Biochemist: The site on this bacterial polyketide cyclase is a hydrophobic patch bordered by arginines and an asparagine. How does a 77-residue minibinder cover the greasy part while satisfying its polar rim?

The target sequence is MKSYEVHRHIEAEPAVVWAALTDSDRLIAADTGIQRIDGRMELGDTFTLWSEAVPGRGFKTRVTLREAPLRMVWEGGLPAGLFRGVRSFTLTPSAGGTDFVMREEFTGPMLALIWRNMPDLQPHFDTFAEGLGRTTEATR

The starting binder is SYKKEAAETYKAIKEFYAAVGKVQKAYGQKVKEEPTEANKKKAKDDSKEMLDEMDYLKAQSKKNLGEAYKKEKAENN

Folding the sequences together gives this model.
């Protein structure tokens, strides 16, 4: 298993952070690194995601958990479990706002080949958290 | 080294092809047992997705190996 994770304290309440996190147009307009989202982010929905991490490639993703305003999970990868990415968003109330965690775990028999050909996603995770924080803190 | 990275990459690509072949065979068996239009479409669409990823990874691996070769050659001068 391989993974990436980012933590950020955001000076906005969980419901405010959640509204931005689940608003595709807002994510795209903020400096989160998200370039395009085709589809809806409702439970069970599939959408396609383009980001600055891998320009020019869309990644099909499904929302497998959505518990507003605290938690959402996206699952992507290849058919038949050849490669699986599970991205989780966790919003925990804390003093002065929200402790935000975004984590993605990668599994599957093709992980070794895919991982060696992936860019380092940590800066893109960092950018996502920073952009989400700025856009939500600006509306307080 | 370049030789080690090339061997590992070739092995991983070979394993990917083998894994895709097993999945395609399983989808074919499912269609044979339950020849619905949904099963036929899933088999076709999923096979295309896997093959497109194979093509992408082959291209990226070739690029990465080329960079590794150039780096090793520069270090030996």
């Amino acid at each position: 298993m391989k993974s990436y994770e980012v933590h950020r304290h955001i000076e906005a309440e969980p419901a405010v952070v959640w509204a931005a996190l689940t608003d595709s147009d807002r994510l795209i307009a903020a400096d989160t690194g998200i370039q395009r989202i085709d589809g809806r982010m409702e439970l069970g929905d599939t959408f396609t995601l383009w980001s600055e991490a891998v320009p020019g490639r869309g990644f099909k993703t499904r929302v497998t958990l959505r518990e507003a305003p605290l938690r959402m999970v996206w699952e992507g990868g290849l058919p038949a479990g050849l490669f699986r990415g599970v991205r989780s968003f966790t919003l925990t109330p804390s003093a002065g706002g929200t402790d935000f965690v975004m984590r993605e775990e990668f599994t599957g028999p093709m992980l070794a080949l895919i991982w060696r050909n992936m860019p380092d996603l940590q800066p893109h995770f960092d950018t996502f958290a920073e952009g989400l924080g700025r856009t939500t803190e600006a509306t307080r | 080294s370049y030789k080690k990275e090339a061997a590992e990459t070739y092995k991983a690509i070979k394993e990917f092809y083998a894994a895709v072949g097993k999945v395609q065979k399983a989808y074919g068996q499912k269609v044979k047992e339950e020849p619905t239009e949904a099963n036929k479409k899933k088999a076709k669409d999923d096979s295309k997705e896997m093959l497109d990823e194979m093509d992408y990874l082959k291209a990226q691996s070739k690029k990465n190996l080329g960079e590794a070769y150039k780096k090793e050659k520069a270090e030996n001068n």

Structural biologist: All structures and binding outcomes here are computed predictions, with nothing measured in an assay. The binder starts with two helices against the site. Its Phe16, Met50 and Leu57 meet hydrophobic side chains, while its Glu8 and Glu53 pair with the target's Arg116 and Arg57, respectively.

Biochemist: What does the substitution E53D do in the binder's second helix?

Structural biologist: Predicted affinity decreases. Glu53 forms a salt bridge with target Arg57 and rests against target Leu78. Aspartate keeps the charge but is one methylene shorter, so reach may matter. The variant cannot be placed reliably on the target, however, so its contacts are unknown. Glu53 stays.

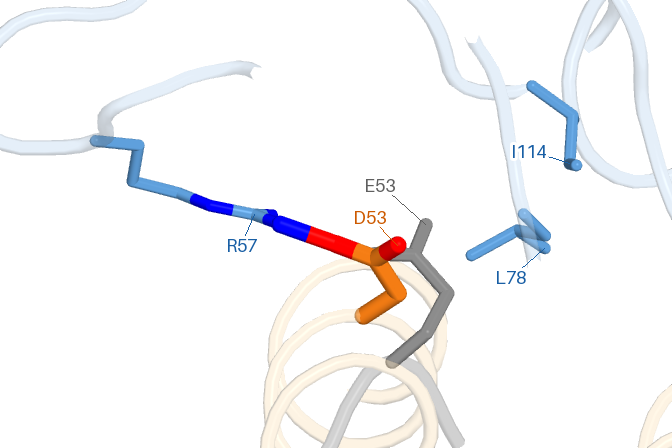
E53D, with the old side chain in gray, the new one in orange, and target Arg57, Leu78 and Ile114 in blue. Here and below, any dashes link polar atoms that lie close in one sampled model; some don't hold up in repeat predictions, and the text doesn't count them.

Biochemist: And Q60E, further along that helix?

Structural biologist: Predicted affinity is about the same. Glutamine and the similarly shaped glutamate both lie against target Asn117, and the added charge finds no partner. The starting binder remains the best design so far.

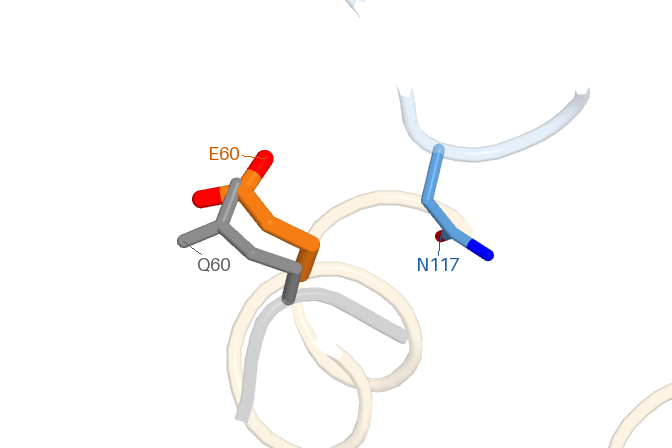
Q60E beside target Asn117.

Biochemist: What about E8R+E49D, one in each helix?

Structural biologist: There is little change in predicted affinity. Glu8 has a salt bridge and a backbone hydrogen bond with target Arg116, which Arg8 only grazes. Asp49 trades contact with target Pro79 for a salt bridge to target Lys60, and binder Val23 loses target Leu82. Neither substitution is kept.

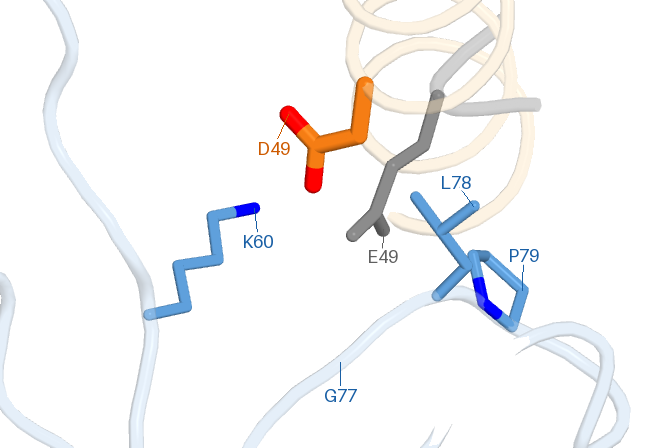
E49D with target Lys60, Gly77, Leu78 and Pro79.

Biochemist: How does N64K fare?

Structural biologist: Predicted affinity holds level. In the second helix, Asn64 hydrogen-bonds to target Asn117, whereas lysine reaches the backbone of target Arg116. One hydrogen bond replaces another, apparently an even exchange, and Asn64 stays.

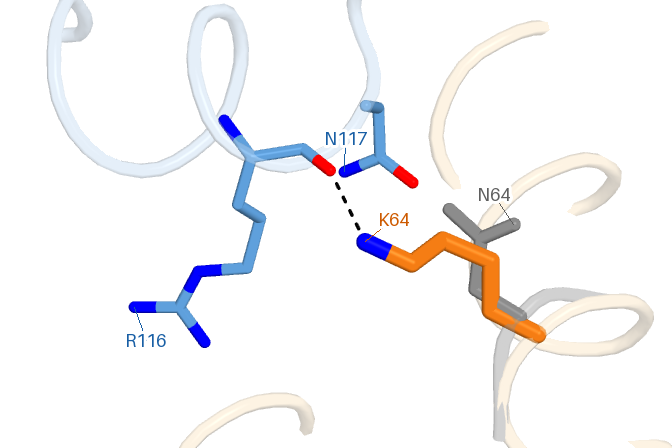
N64K near target Arg116 and Asn117.

Biochemist: What happens with E49D alone?

Structural biologist: It leaves predicted affinity essentially unchanged. Contact with target Pro79 again gives way to a bridge with target Lys60. Pairing charges means partly stripping them of water, which may cancel the benefit. Glu49 is retained.

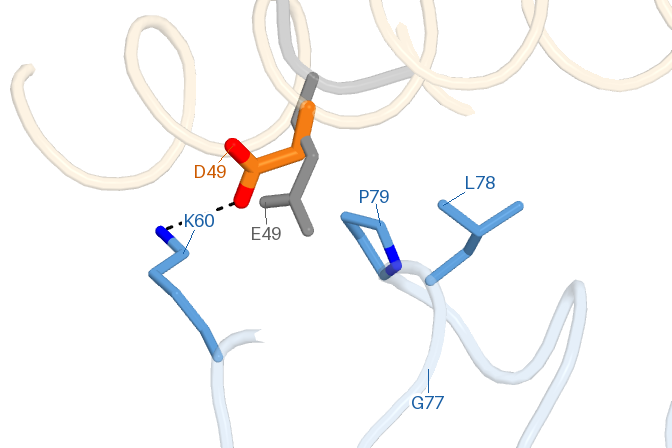
E49D shown with target Lys60 and Pro79.

Biochemist: And E8D, in the first helix?

Structural biologist: Predicted affinity hardly moves. The shorter acid loses both the bridge and the hydrogen bond to target Arg116, suggesting that these contribute little in the starting binder, which still stands.

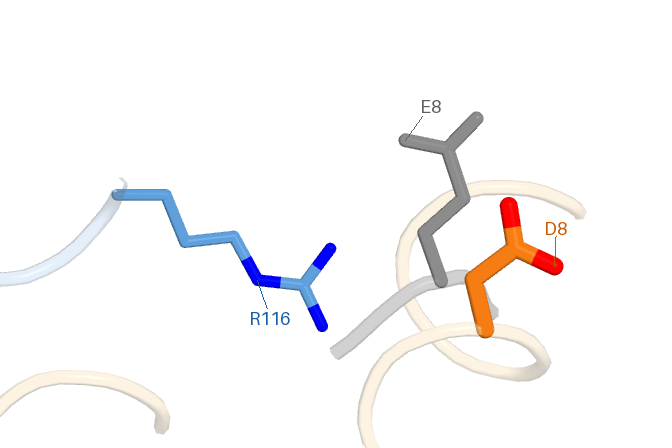
E8D beside target Arg116.

Biochemist: The next step is A12E, one turn along.

Structural biologist: Predicted affinity increases. Alanine touches only target Leu113. Glutamate keeps that contact, adds target Ala112 and forms a salt bridge with target Arg116. It seems suited to the edge of the patch, where its methylenes can cover nonpolar surface while its carboxylate meets the charged rim. This becomes the best design so far.

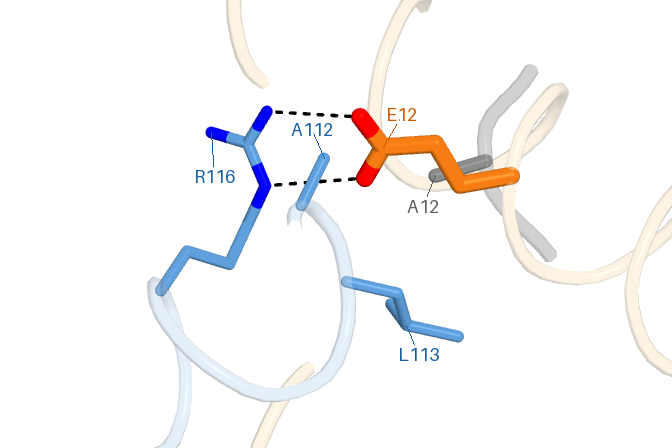
A12E with target Ala112, Leu113 and Arg116.

Biochemist: On that background, what does Y56F do?

Structural biologist: It decreases predicted affinity. Either ring, projecting from the second helix, lies against target Arg57. Tyrosine's hydroxyl appears to matter, but the contacts do not show why. Tyr56 stays.

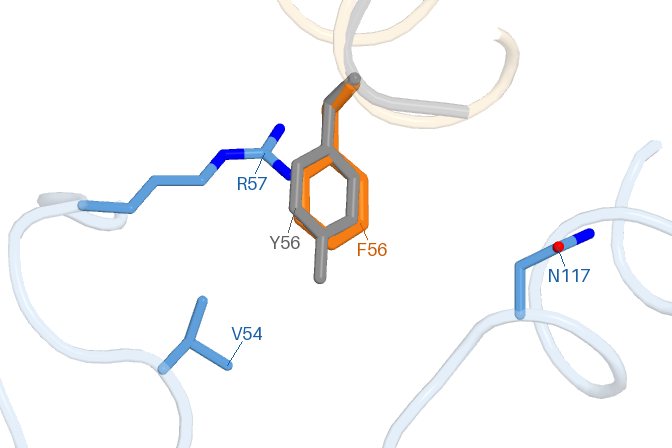
Y56F among target Val54, Arg57 and Asn117.

Biochemist: What comes of E8D+V20I, both in the first helix?

Structural biologist: The pair increases predicted affinity. Asp8 gives up the bridge to target Arg116, and binder Glu5 gains one. Val20 only brushes target Leu82, and the larger Ile20 has no consistent target contact. E8D was neutral before Glu12 arrived, and V20I has no separate test, so neither can take the credit. Both are carried forward.

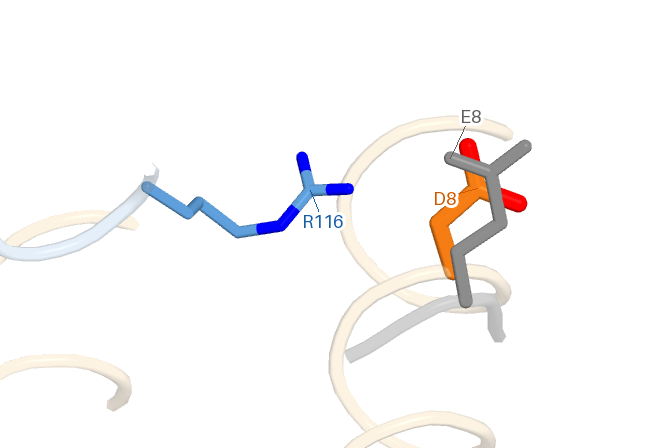
E8D near target Arg116.

Biochemist: How about F16W, in the same helix?

Structural biologist: Predicted affinity decreases sharply. Phe16 sits among target Leu78, Met110 and Leu113, in the middle of the hydrophobic patch. Tryptophan keeps the latter two but loses Leu78, and binder Glu5 loses its bridge to target Arg116. The bigger ring probably fits poorly and disturbs how the helix sits. It is not kept.

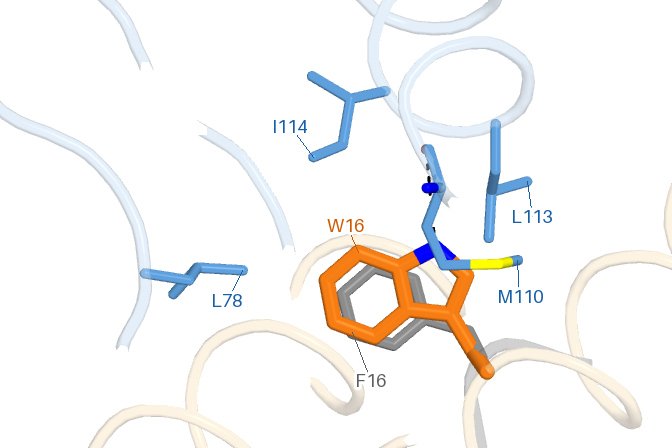
F16W with target Leu78, Met110, Leu113 and Ile114.

Biochemist: What is the result of E5R+E53K?

Structural biologist: A large decrease in predicted affinity. Arg5 scarcely reaches target Arg116, and Lys53 touches target Leu78 and Ile114 without bridging to Arg57. Binder Phe16 also loses target Leu113, and binder Leu57 loses target Asn117. Putting positive charges opposite arginines is a plausible cause, though the cost cannot be divided between the substitutions. Both glutamates stay.

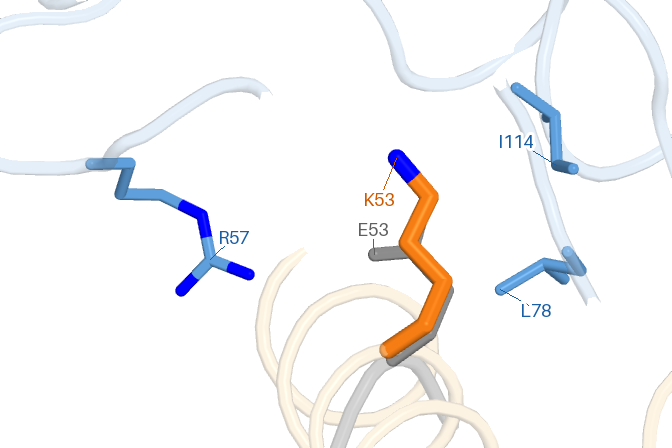
E53K with target Arg57, Leu78 and Ile114.

Biochemist: And E49Q+E53R, in the second helix?

Structural biologist: Here predicted affinity decreases. Gln49 keeps target Pro79, adds target Leu78 and hydrogen-bonds to the backbone of target Gly77. Arg53 still touches Leu78, but places a positive charge close to target Arg57, where there was a salt bridge. Repulsion may outweigh the new contacts, although neither substitution is isolated. The pair is dropped.

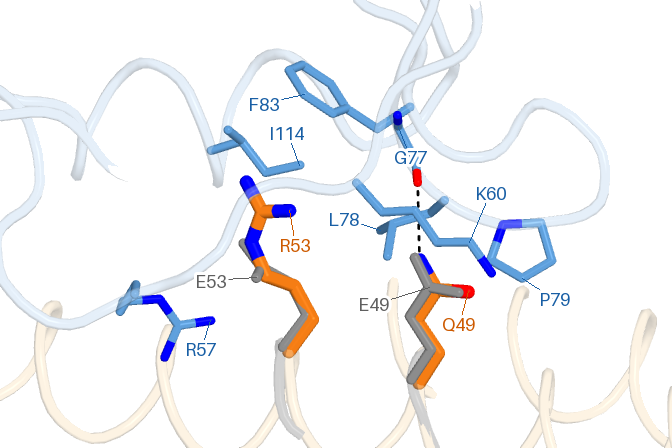
E49Q+E53R with target residues including Arg57, Gly77, Leu78 and Pro79.

Biochemist: What does Y56W give?

Structural biologist: A decrease in predicted affinity. Tryptophan keeps the contact with target Arg57 and adds target Val54, but binder Leu57 parts from target Asn117 and binder Glu5 from target Arg116. Taken with Y56F, this suggests that being aromatic is not enough, and that tyrosine's shape and polar tip suit the position. Tyr56 remains.

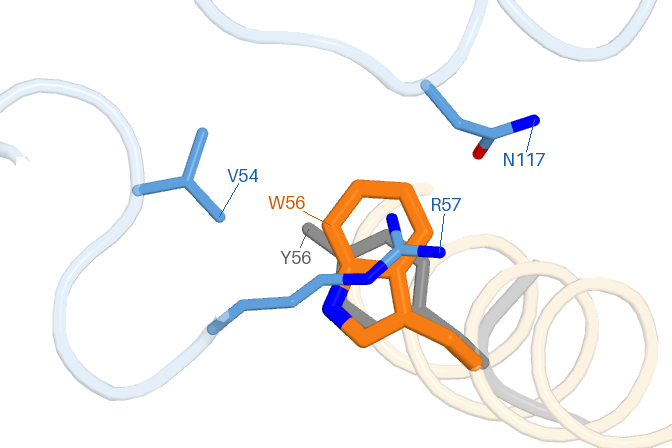
Y56W near target Val54, Arg57 and Asn117.

Biochemist: How does E12D compare with the best design so far?

Structural biologist: Its predicted affinity decreases. Aspartate still touches target Leu113 and bridges to target Arg116, but misses target Ala112. Binder Glu5 loses its bridge, and binder Phe16 loses target Leu78. Since the charge is the same, glutamate's extra length seems to count, and Glu12 stays.

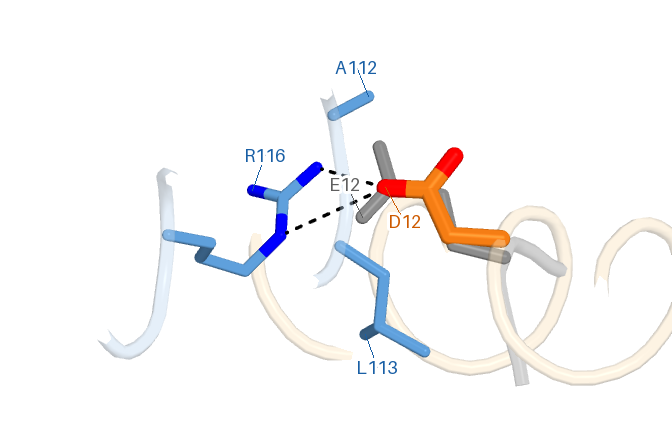
E12D with target Ala112, Leu113 and Arg116.

Biochemist: And the same shortening nearby, E15D?

Structural biologist: Predicted affinity is much as before. Either acid only skims target Met110. The bridge from binder Glu5 to target Arg116 disappears here too, so its loss alone probably does not explain the decreases in other steps. Glu15 is retained.

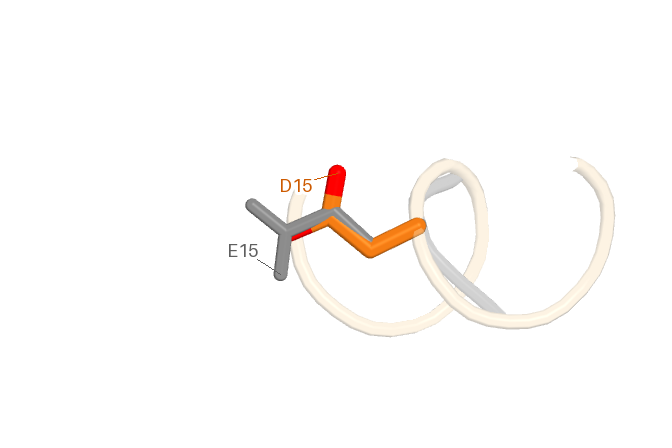
E15D, with no target residue close enough to be drawn.

Biochemist: What about E12D+D46M?

Structural biologist: Together they decrease predicted affinity steeply. Asp12 again misses target Ala112, and binder Glu5 loses its bridge. In the second helix, Met46 touches target Pro79 just as aspartate does. The drop exceeds that of E12D alone, implying an added cost from methionine in this combination, which the contacts leave unexplained. Neither is kept.

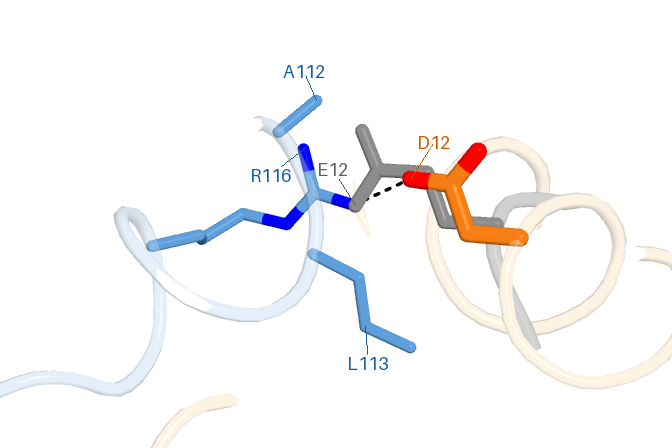
E12D beside target Ala112, Leu113 and Arg116.

Biochemist: What does F16S do?

Structural biologist: Predicted affinity increases. Serine keeps only target Met110, giving up the ring's contacts with target Leu78 and Leu113. Elsewhere along the first helix, though, Asp8 gains a bridge to target Arg116, Thr9 meets that same arginine, and Ala19 reaches target Pro109. A small side chain may let the whole helix settle more favorably, which also fits the sharp decrease with tryptophan. Ser16 is carried forward.

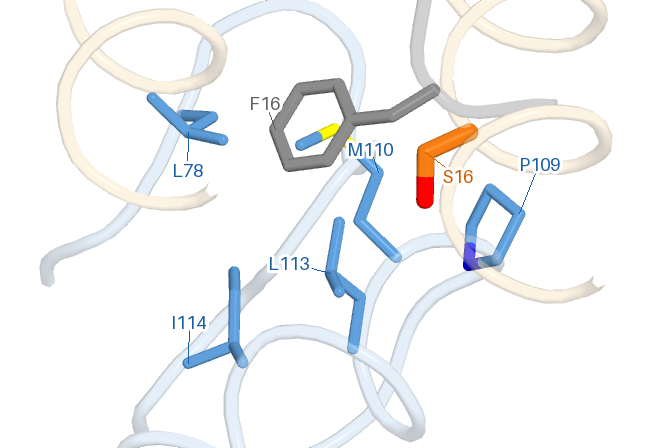
F16S with target Leu78, Pro109, Met110, Leu113 and Ile114.

Biochemist: Which design is best overall?

Structural biologist: The one carrying E8D+A12E+F16S+V20I. Its predicted affinity is far above that of the starting binder, and its interface is modelled with confidence.

Its sequence is SYKKEAADTYKEIKESYAAIGKVQKAYGQKVKEEPTEANKKKAKDDSKEMLDEMDYLKAQSKKNLGEAYKKEKAENN

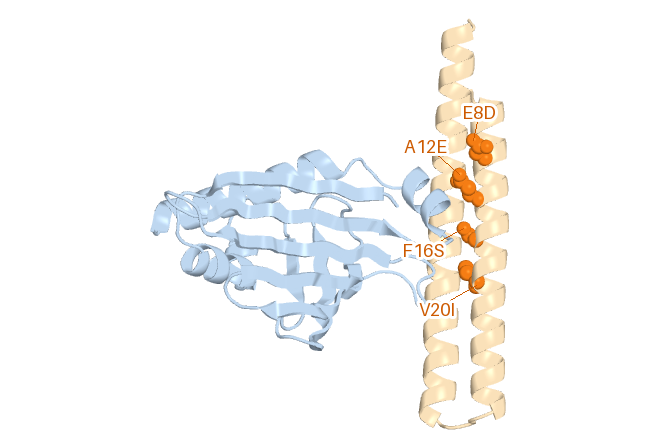
The whole final complex, with the target in pale blue, the binder in pale orange and the side chains that differ from the start as orange spheres.

Biochemist: So what does this target want from a binder?

Structural biologist: The predictions favor glutamates at binder positions 12 and 53, long enough to lie on the hydrophobic patch while pairing with target Arg116 and Arg57. They also favor a small residue, serine, at 16 and tyrosine at 56, against target Arg57.

In the final model, binder Ile13, Ile20, Val23, Met50, Met54 and Leu57 cover the nonpolar surface, and binder Ser61 and Asn64 hydrogen-bond to target Asn117, though most of these positions are never varied. Binder positions 15, 49, 60 and 64 tolerate the single polar substitutions tried.

The predictions argue against shortening either key glutamate, adding bulk at 16, swapping Tyr56 for another aromatic residue and, on the evidence of paired substitutions only, placing a positive charge at 53 or methionine at 46. They favor a good fit along the whole helix, even when one side chain gives up contacts to allow it.